A glutamine on one of the target's helices lies at the heart of this binding site, touched by two loops of an antibody's heavy chain. The target is a Rap1a immunity protein domain-containing protein from Hyphobacterium, possibly just one domain of it, and the binder is an antibody Fv. Every structure and every shift in binding described here comes from computation, and none has been checked by measurement.

The target sequence: MLTVLAAALSLTAQTAEFTHDPDLLSQYMVQACQVQQVGRNGATEAENLPFCTCLDGELASNASDELYRIFALGSQGAIGEDAQIDAAMAQAESQRIFLEMPAEEQAGVQPVLQSAVLACRDEAPVTTSAQ

The starting Fv: VH: DVQLQESGPSLVKPSQTLSLTCSVTGDSIPSDPWSWIRKFPGNRLEYMGFVGDYAWIYYNPSLKSRISITRDTSKNQYYLDLNSVTTEDTATYYCANTVGSYWGQGTLVTVSA VL: DIVLTQSPATLSVTPGNSVSLSCRASQSVKSRLHWYQQKSHESPRLLIKYADELESGIPSRFSGSGSGTDFTLSINSVETEDFGMYFCQQSLGHLRTFGGGTKLEIK

Co-folded model of the target and the binder:
Amino acid sequence: MLTVLAAALSLTAQTAEFTHDPDLLSQYMVQACQVQQVGRNGATEAENLPFCTCLDGELASNASDELYRIFALGSQGAIGEDAQIDAAMAQAESQRIFLEMPAEEQAGVQPVLQSAVLACRDEAPVTTSAQ
Amino acid sequence: DVQLQESGPSLVKPSQTLSLTCSVTGDSIPSDPWSWIRKFPGNRLEYMGFVGDYAWIYYNPSLKSRISITRDTSKNQYYLDLNSVTTEDTATYYCANTVGSYWGQGTLVTVSA
Amino acid sequence: DIVLTQSPATLSVTPGNSVSLSCRASQSVKSRLHWYQQKSHESPRLLIKYADELESGIPSRFSGSGSGTDFTLSINSVETEDFGMYFCQQSLGHLRTFGGGTKLEIK
């Protein structure tokens, strides 16, 4: 009985305690998008805000709640020391959620992401590297 | 516990800028974005926009050319500026965290000549 | 914009009876629908978040249900302190929108 209780408490202590709040997840997603886009296109974070806001909205609308959380936490993992949360643990939690998803949902990840990027292409900044 | 309080003038003339401050105090202040919402006569609520950490700002498209939401993190203060006001901007203005757990008391702003 | 249509506009009830308030969205908001109460001269107060999650400190006589486009706020055994306005609000997009409200008044 005591061993079972200790195991249960240890198991809960092993899981990452990241938010399920969509508003905080949205903040994670948009910030990470802005940081990554600077490295990709050379525009400022502010110039990338319309695209990143659009992308987050499309994912929130079209992804399941679990998939959206994967995107938000994984995006924080991708920006390392710029992250709002522990990037390594966020990346690990994102991967854990993905591996526990039904195979049908796993297969839907790329189409959902590609569709969202396409839907938001007109919000992307005009940059010197794009010209 | 977290407390929000709006402050600013209660009367603004048409074509002027409406400027309000939200002061946030307390323990365990939420990290989600901070919003401005207004309630018109007749009980219609309108979401105006938010400011989050890391320069994340969103404005209602209907207000985009006139609105500015900013923050001073050292004071835990959030600011609303609404330019070129008309009598249609008469409303009670609220600040709140975006999750909606905490709201200010609201401040009535009347736009009148 | 996602339009939220609340019905009825006014609901008269005798304390002790139960009521249900409706909110219909113009498109799916999944479960990102929240309910607020606003009494005269007070700020909005969050009751239910994410369709069915009771906010901390809210009496258990309040409950929410629904998903997609159709949502219901239920109040079991209405008390005199429950009279006031009730608003639904969606948070699926960055532009949050509110319903027009339901006034709950004493019969």
């Amino acid at each position: 009985m005591l061993t079972v209780l200790a195991a249960a408490l240890s198991l809960t202590a092993q899981t990452a305690e990241f938010t399920h709040d969509p508003d905080l997840l949205s903040q994670y997603m948009v910030q990470a998008c802005q940081v990554q886009q600077v490295g990709r296109n050379g525009a400022t974070e502010a110039e990338n805000l319309p695209f990143c806001t659009c992308l987050d909205g499309e994912l929130a609308s079209n992804a399941s709640d679990e998939l959206y959380r994967i995107f938000a936490l994984g995006s924080q993992g991708a920006i390392g020391e710029d992250a709002q949360i522990d990037a390594a643990m966020a990346q690990a939690e994102s991967q854990r959620i993905f591996l526990e998803m039904p195979a049908e949902e796993q297969a839907g990840v790329q189409p959902v992401l590609q569709s969202a990027v396409l839907a938001c292409r007109d919000e992307a900044p005009v940059t010197t590297s794009a010209q | 516990d977290v407390q929000l309080q709006e402050s600013g003038p209660s009367l603004v003339k048409p074509s002027q800028t409406l400027s309000l401050t939200c002061s946030v105090t307390g323990d365990s202040i939420p990290s989600d974005p901070w919003s401005w919402i207004r309630k018109f006569p007749g009980n219609r609520l309108e979401y105006m926009g938010f400011v989050g950490d890391y320069a994340w700002i969103y404005y209602n498209p209907s207000l985009k050319s006139r609105i500015s939401i900013t923050r001073d993190t050292s004071k835990n203060q959030y600011y609303l500026d609404l330019n070129s006001v008309t009598t249609e901007d008469t409303a009670t203005y609220y600040c709140a965290n975006t999750v909606g757990s905490y709201w200010g008391q609201g401040t009535l702003v009347t736009v009148s000549a | 914009d996602i339009v939220l249509t609340q019905s009825p506009a006014t609901l008269s009830v005798t304390p002790g009876n139960s009521v249900s308030l409706s909110c219909r969205a113009s498109q799916s908001v999944k479960s990102r629908l929240h309910w607020y109460q606003q009494k005269s001269h007070e700020s909005p107060r969050l009751l239910i978040k994410y369709a069915d999650e009771l906010e901390s400190g809210i009496p258990s006589r309040f409950s929410g249900s629904g998903s997609g486009t159709d949502f219901t706020l239920s109040i079991n055994s209405v008390e005199t302190e429950d009279f006031g306005m009730y608003f639904c609000q969606q948070s699926l997009g960055h532009l949050r929108t509110f319903g027009g409200g339901t006034k709950l008044e004493i019969k």

HC and LC mark the binder's heavy and light chains, each numbered sequentially. The glutamine is target Q27. Each step mutates the current lead, the best design so far, and is judged against it.

## Step 1: HC I57Y/LC R32E

HC I57 only grazes target L49, while LC R32 rests on target P22 and forms a salt bridge with D65. Is the pair of mutations predicted to weaken binding?

Yes, severely, and no reliable complex emerges. Glutamate would put a negative charge beside target D65, a plausible cause, but the tyrosine may contribute too.

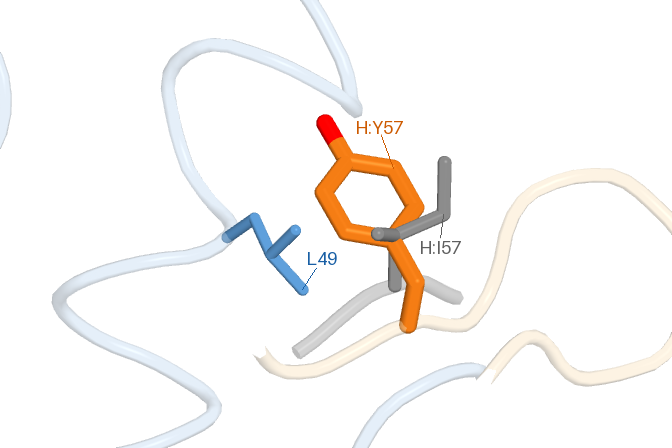
HC I57Y near target L49, laid onto the earlier pose, with the old side chain gray, the new one orange and target residues blue. Dashes in these pictures mark polar contacts in a single prediction; a bond that most other predictions lack is treated as absent in the text.

## Step 2: HC S31Y

HC S31, in CDR-H1, makes a backbone hydrogen bond with target Q27. Is tyrosine tolerated without loss of predicted affinity?

No, much is lost, and the binder's placement becomes uncertain. A backbone bond need not depend on the side chain, so perhaps the ring crowds the site or disturbs the loop.

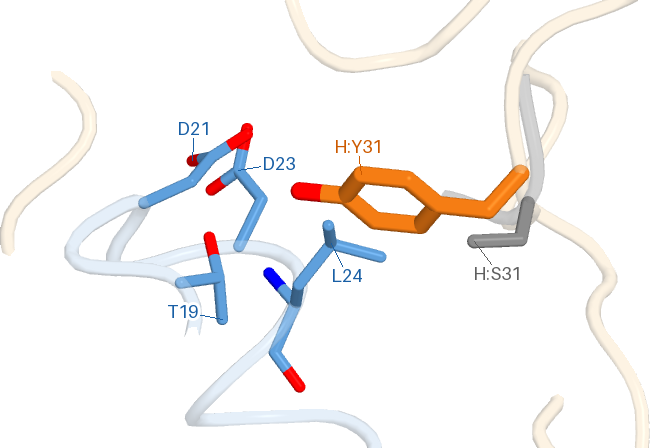
HC S31Y, laid onto the earlier pose, with target T19, D21, D23 and L24.

## Step 3: HC D32E/LC L92N

HC D32 lies against target L24, and LC L92 against target S61. Do these mutations reduce the binder's modelled hold?

Yes, greatly, leaving no trustworthy pose. One lengthens an acid beside a greasy residue and the other makes a nonpolar contact polar. Either could be responsible.

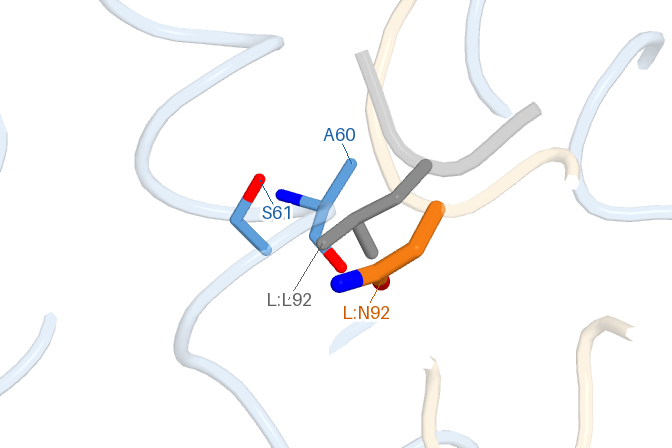
LC L92N with target A60 and S61.

## Step 4: LC Y50Q

LC Y50, in CDR-L2, hydrogen-bonds to target D21 and leans on P22. Does the glutamine variant show enhanced predicted affinity over the current lead?

No, it is comparable, and the lead stays. Glutamine keeps the P22 contact without the D21 bond, suggesting that this bond is dispensable.

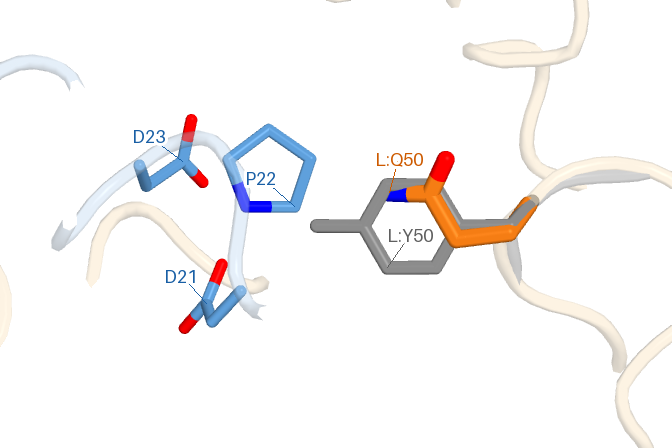
LC Y50Q with target D21, P22 and D23.

## Step 5: HC Y58Q/LC Y50R

HC Y58 just brushes target T53, and LC Y50 still meets target D21 and P22. Do these mutations improve predicted binding?

No, they make it far worse, with no dependable pose. Arginine looks attractive near target D21 and D23, but might clash electrostatically with nearby LC R32. Losing the HC tyrosine could equally matter.

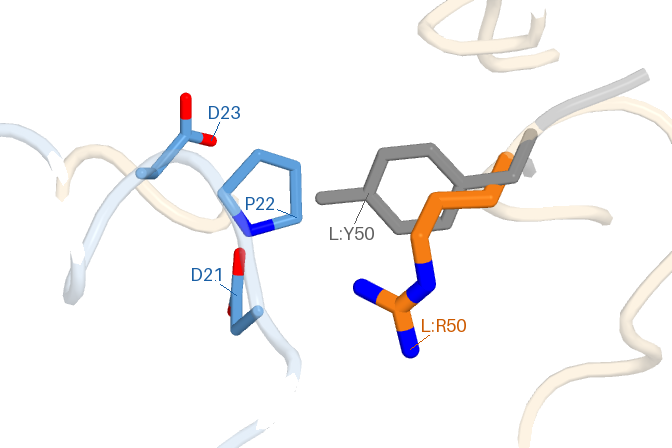
LC Y50R with target D21, P22 and D23.

## Step 6: LC H94T

LC H94, in CDR-L3, touches target T53 and D56, hydrogen-bonding to the backbone of the first and also to the second. Is threonine expected to weaken binding?

Yes, sharply, and the complex cannot be placed with confidence. Threonine is probably too short to span both residues as the histidine ring does.

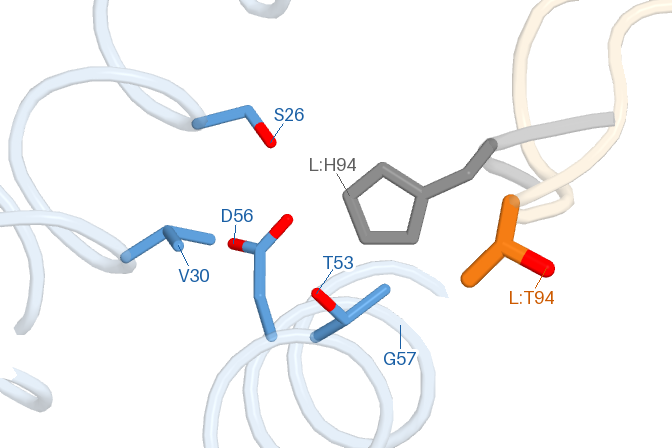
LC H94T, laid onto the earlier pose, near target T53, D56 and G57.

## Step 7: HC P33Q

HC P33 sits against target Q27. Is glutamine tolerated without loss of computed affinity?

No, the loss is large and no convincing pose remains. Proline's rigid ring may both shape CDR-H1 and offer a compact surface that flexible glutamine cannot.

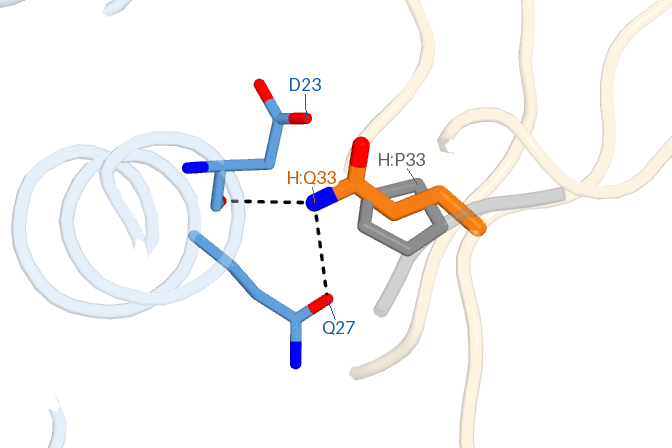
HC P33Q with target D23 and Q27.

## Step 8: HC S31V

This step returns to HC S31 and its backbone bond with target Q27. Does valine loosen the predicted grip?

Yes, drastically, again without a reliable pose. Since tyrosine also fares badly, the position seems to prefer something small and polar, although the backbone contact alone does not explain why.

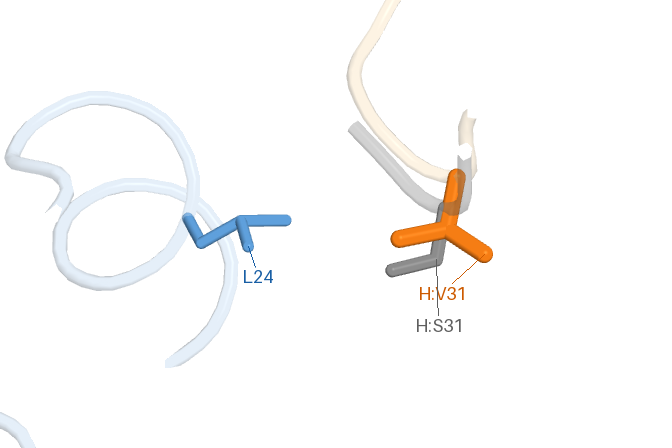
HC S31V with target L24.

## Step 9: HC Y54M

HC Y54, in CDR-H2, lies against target Q31 and Q84. Does the methionine variant show enhanced modelled affinity?

No, it is greatly diminished, and the pose is in doubt. Methionine lacks tyrosine's flat face and polar tip, either of which may matter beside two glutamines.

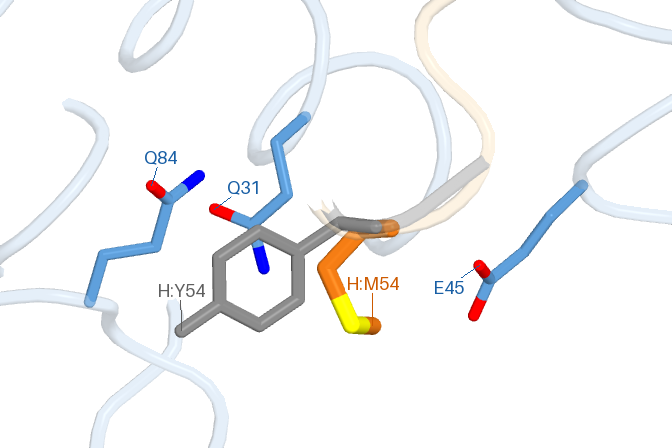
HC Y54M with target Q31, E45 and Q84.

## Step 10: HC Y54L

The same tyrosine, touching target Q31 and Q84, now becomes leucine. Does this improve predicted binding?

No, binding is much worse and no credible complex forms. Together with methionine, this suggests that hydrophobic bulk alone is a poor match for this polar patch.

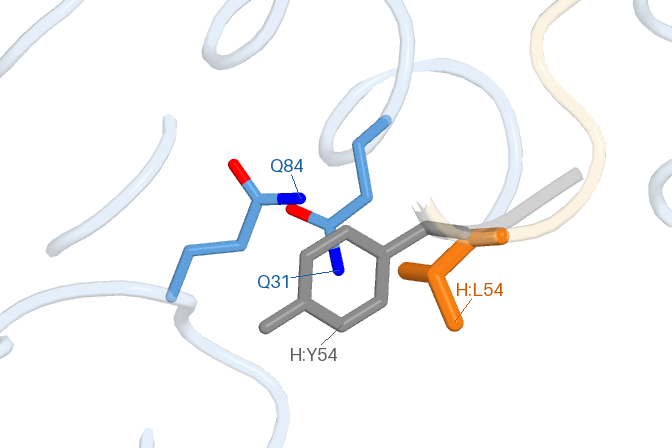
HC Y54L with target Q31 and Q84.

## Step 11: LC H94S/R96K

LC H94 bonds to target T53 and D56, and LC R96 forms a salt bridge with target D23. Are these mutations predicted to weaken binding?

Yes, heavily, with no settled pose. Serine may fall short as threonine seems to, so this says little about whether lysine could replace the arginine.

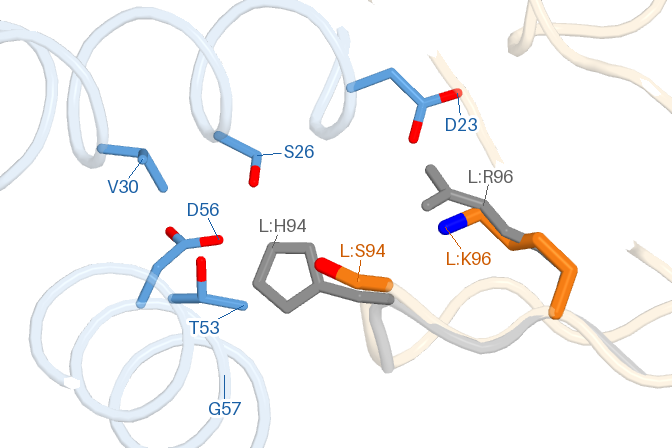
LC H94S/R96K, laid onto the earlier pose, with target D23, T53 and D56.

## Step 12: LC Y50L

Leucine now replaces LC Y50, the partner of target D21 and P22. Is it tolerated without loss of predicted affinity?

Yes, and affinity even improves, making this the current lead. Leucine keeps the P22 contact and drops the D21 bond, while LC K30 gains contact with target S61. Glutamine drops the same bond without benefit, so a compact nonpolar side chain probably suits the proline ring better.

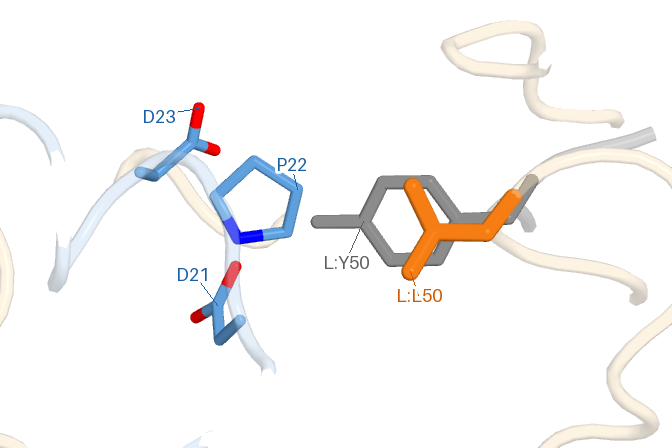
LC Y50L with target D21, P22 and D23.

## Step 13: HC D53Y/LC G93K

HC D53 touches target Q27 and makes a backbone hydrogen bond with it, while LC G93 has no lasting target contact. Do these mutations reduce the modelled hold?

No, the hold becomes firmer, and both join LC Y50L in the current lead. HC Y53 keeps the Q27 contacts and reaches target Q84, and LC K93 hydrogen-bonds to target S61. Neighboring HC Y54 leaves Q84, meeting target V35 and hydrogen-bonding to E45. Broader coverage and the removal of an acid facing an acidic target may both help, but neither mutation can be credited alone.

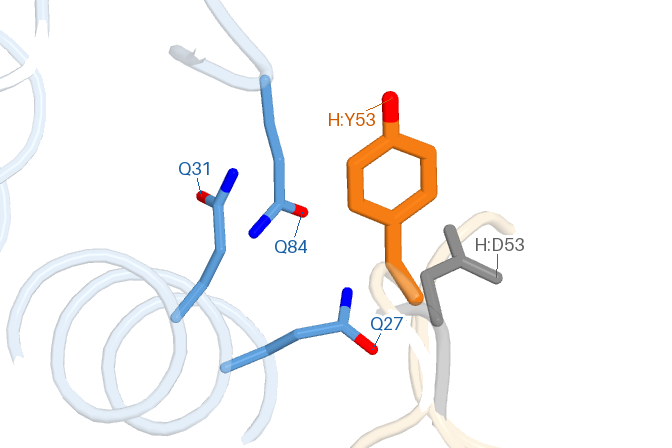
HC D53Y with target Q27, Q31 and Q84.

## Step 14: HC Y54R

In the current lead, HC Y54 touches target Q31, V35 and E45, with a hydrogen bond to the last. Does the arginine variant show enhanced predicted affinity?

Yes, and it becomes the current lead. Arginine trades those contacts for a salt bridge with E45. Like tyrosine, and unlike methionine or leucine, it offers a polar tip at long reach, which may be what counts. Those two, however, were tried before HC Y53 arrived.

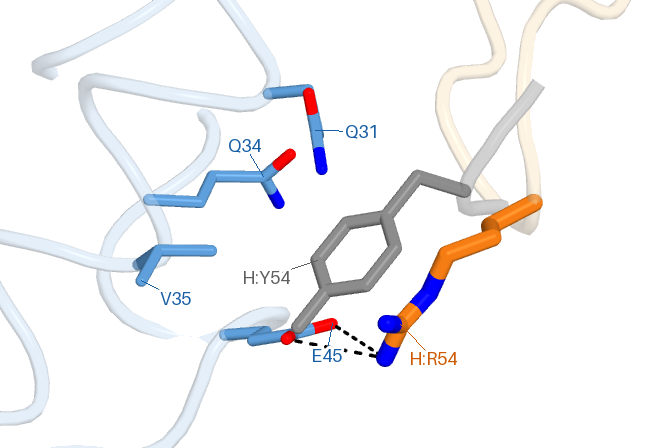
HC Y54R with target Q31, Q34, V35 and E45.

## Step 15: HC W56Y/T98P

HC W56 now covers target S26, Q27, V30 and L49 and hydrogen-bonds to T53. HC T98, in CDR-H3, rests on target D23. Do these mutations improve computed binding?

No, they are roughly neutral and are not kept. Tyrosine retains only Q27 and V30, and proline still touches D23. New contacts may compensate: HC R54 forms a salt bridge with target D82, while HC A55 touches target E45 and makes a backbone hydrogen bond with Q34.

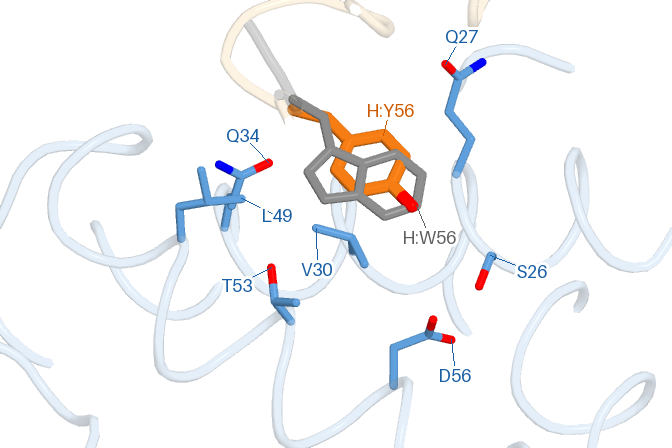
HC W56Y with target S26, Q27, V30, L49 and T53.

## Step 16: LC H94K

LC H94 still touches target T53 and D56 and hydrogen-bonds to D56. Is lysine expected to weaken binding?

Yes, it is, and the lead stays. Lysine keeps the T53 contact and forms a salt bridge with D56, yet no longer nestles against that residue. Taken with threonine, this suggests that histidine's ring provides a fit that charge cannot replace.

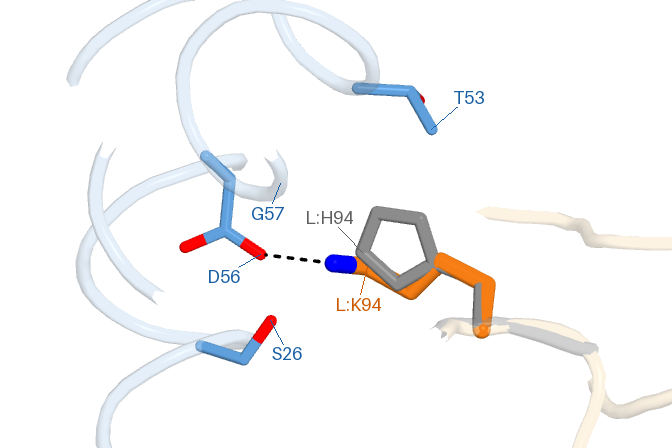
LC H94K with target S26, T53, D56 and G57.

## Step 17: HC D32N/T98S

HC D32 lies against target L24, and HC T98 against target D23. Are these mutations tolerated without loss of predicted affinity?

Yes, with affinity about unchanged, so the lead stays. Asparagine only skims target D21, L24 and Q27, while serine hydrogen-bonds to D23. A lost contact and a gained bond may offset each other.

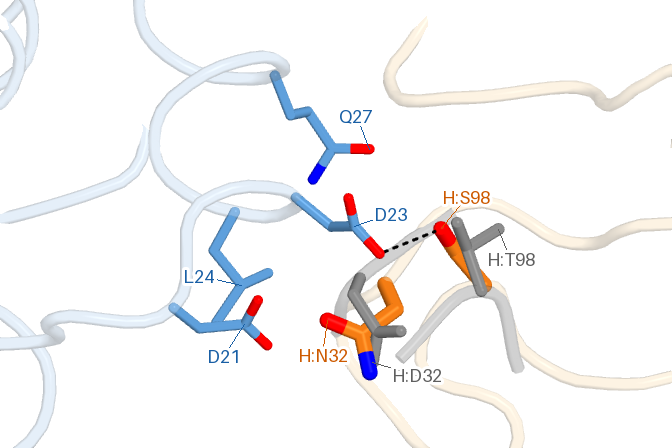
HC D32N/T98S with target D21, D23, L24 and Q27.

## What the target wants

The best design is the lead from step 14, carrying HC D53Y/Y54R and LC Y50L/G93K. It is predicted to bind far better than the start, with a confidently modelled interface.

Its sequence: VH: DVQLQESGPSLVKPSQTLSLTCSVTGDSIPSDPWSWIRKFPGNRLEYMGFVGYRAWIYYNPSLKSRISITRDTSKNQYYLDLNSVTTEDTATYYCANTVGSYWGQGTLVTVSA VL: DIVLTQSPATLSVTPGNSVSLSCRASQSVKSRLHWYQQKSHESPRLLIKLADELESGIPSRFSGSGSGTDFTLSINSVETEDFGMYFCQQSLKHLRTFGGGTKLEIK

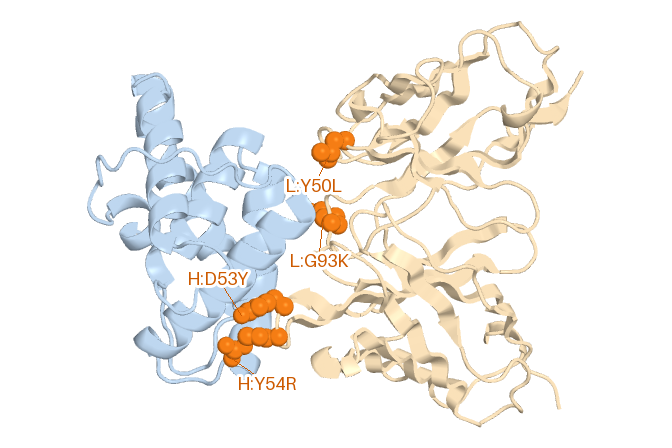
The whole final complex, with the target pale blue, the binder pale orange and side chains that differ from the start as orange spheres.

The predictions favor positive charges facing the target's acids: HC R54 at E45, LC R96 at D23, and LC K30 and R32 at D65. Of these, only the HC arginine is tested on its own. Target D56 is an exception, preferring histidine at LC 94 to lysine.

Around target Q27, they favor small, polar HC S31 and rigid HC P33, with aromatics at HC 53 and 56. Target P22 is best served by leucine at LC 50. Tyrosine at HC 53 and lysine at LC 93, which reaches target S61, are supported as a pair. HC 98 appears more forgiving, accepting proline or serine in paired mutations.

The predictions argue against larger, greasier residues at HC 31, glutamine at HC 33, purely nonpolar side chains at HC 54 and short ones at LC 94. An acid facing target D65 is also suspect, though it is never tested alone.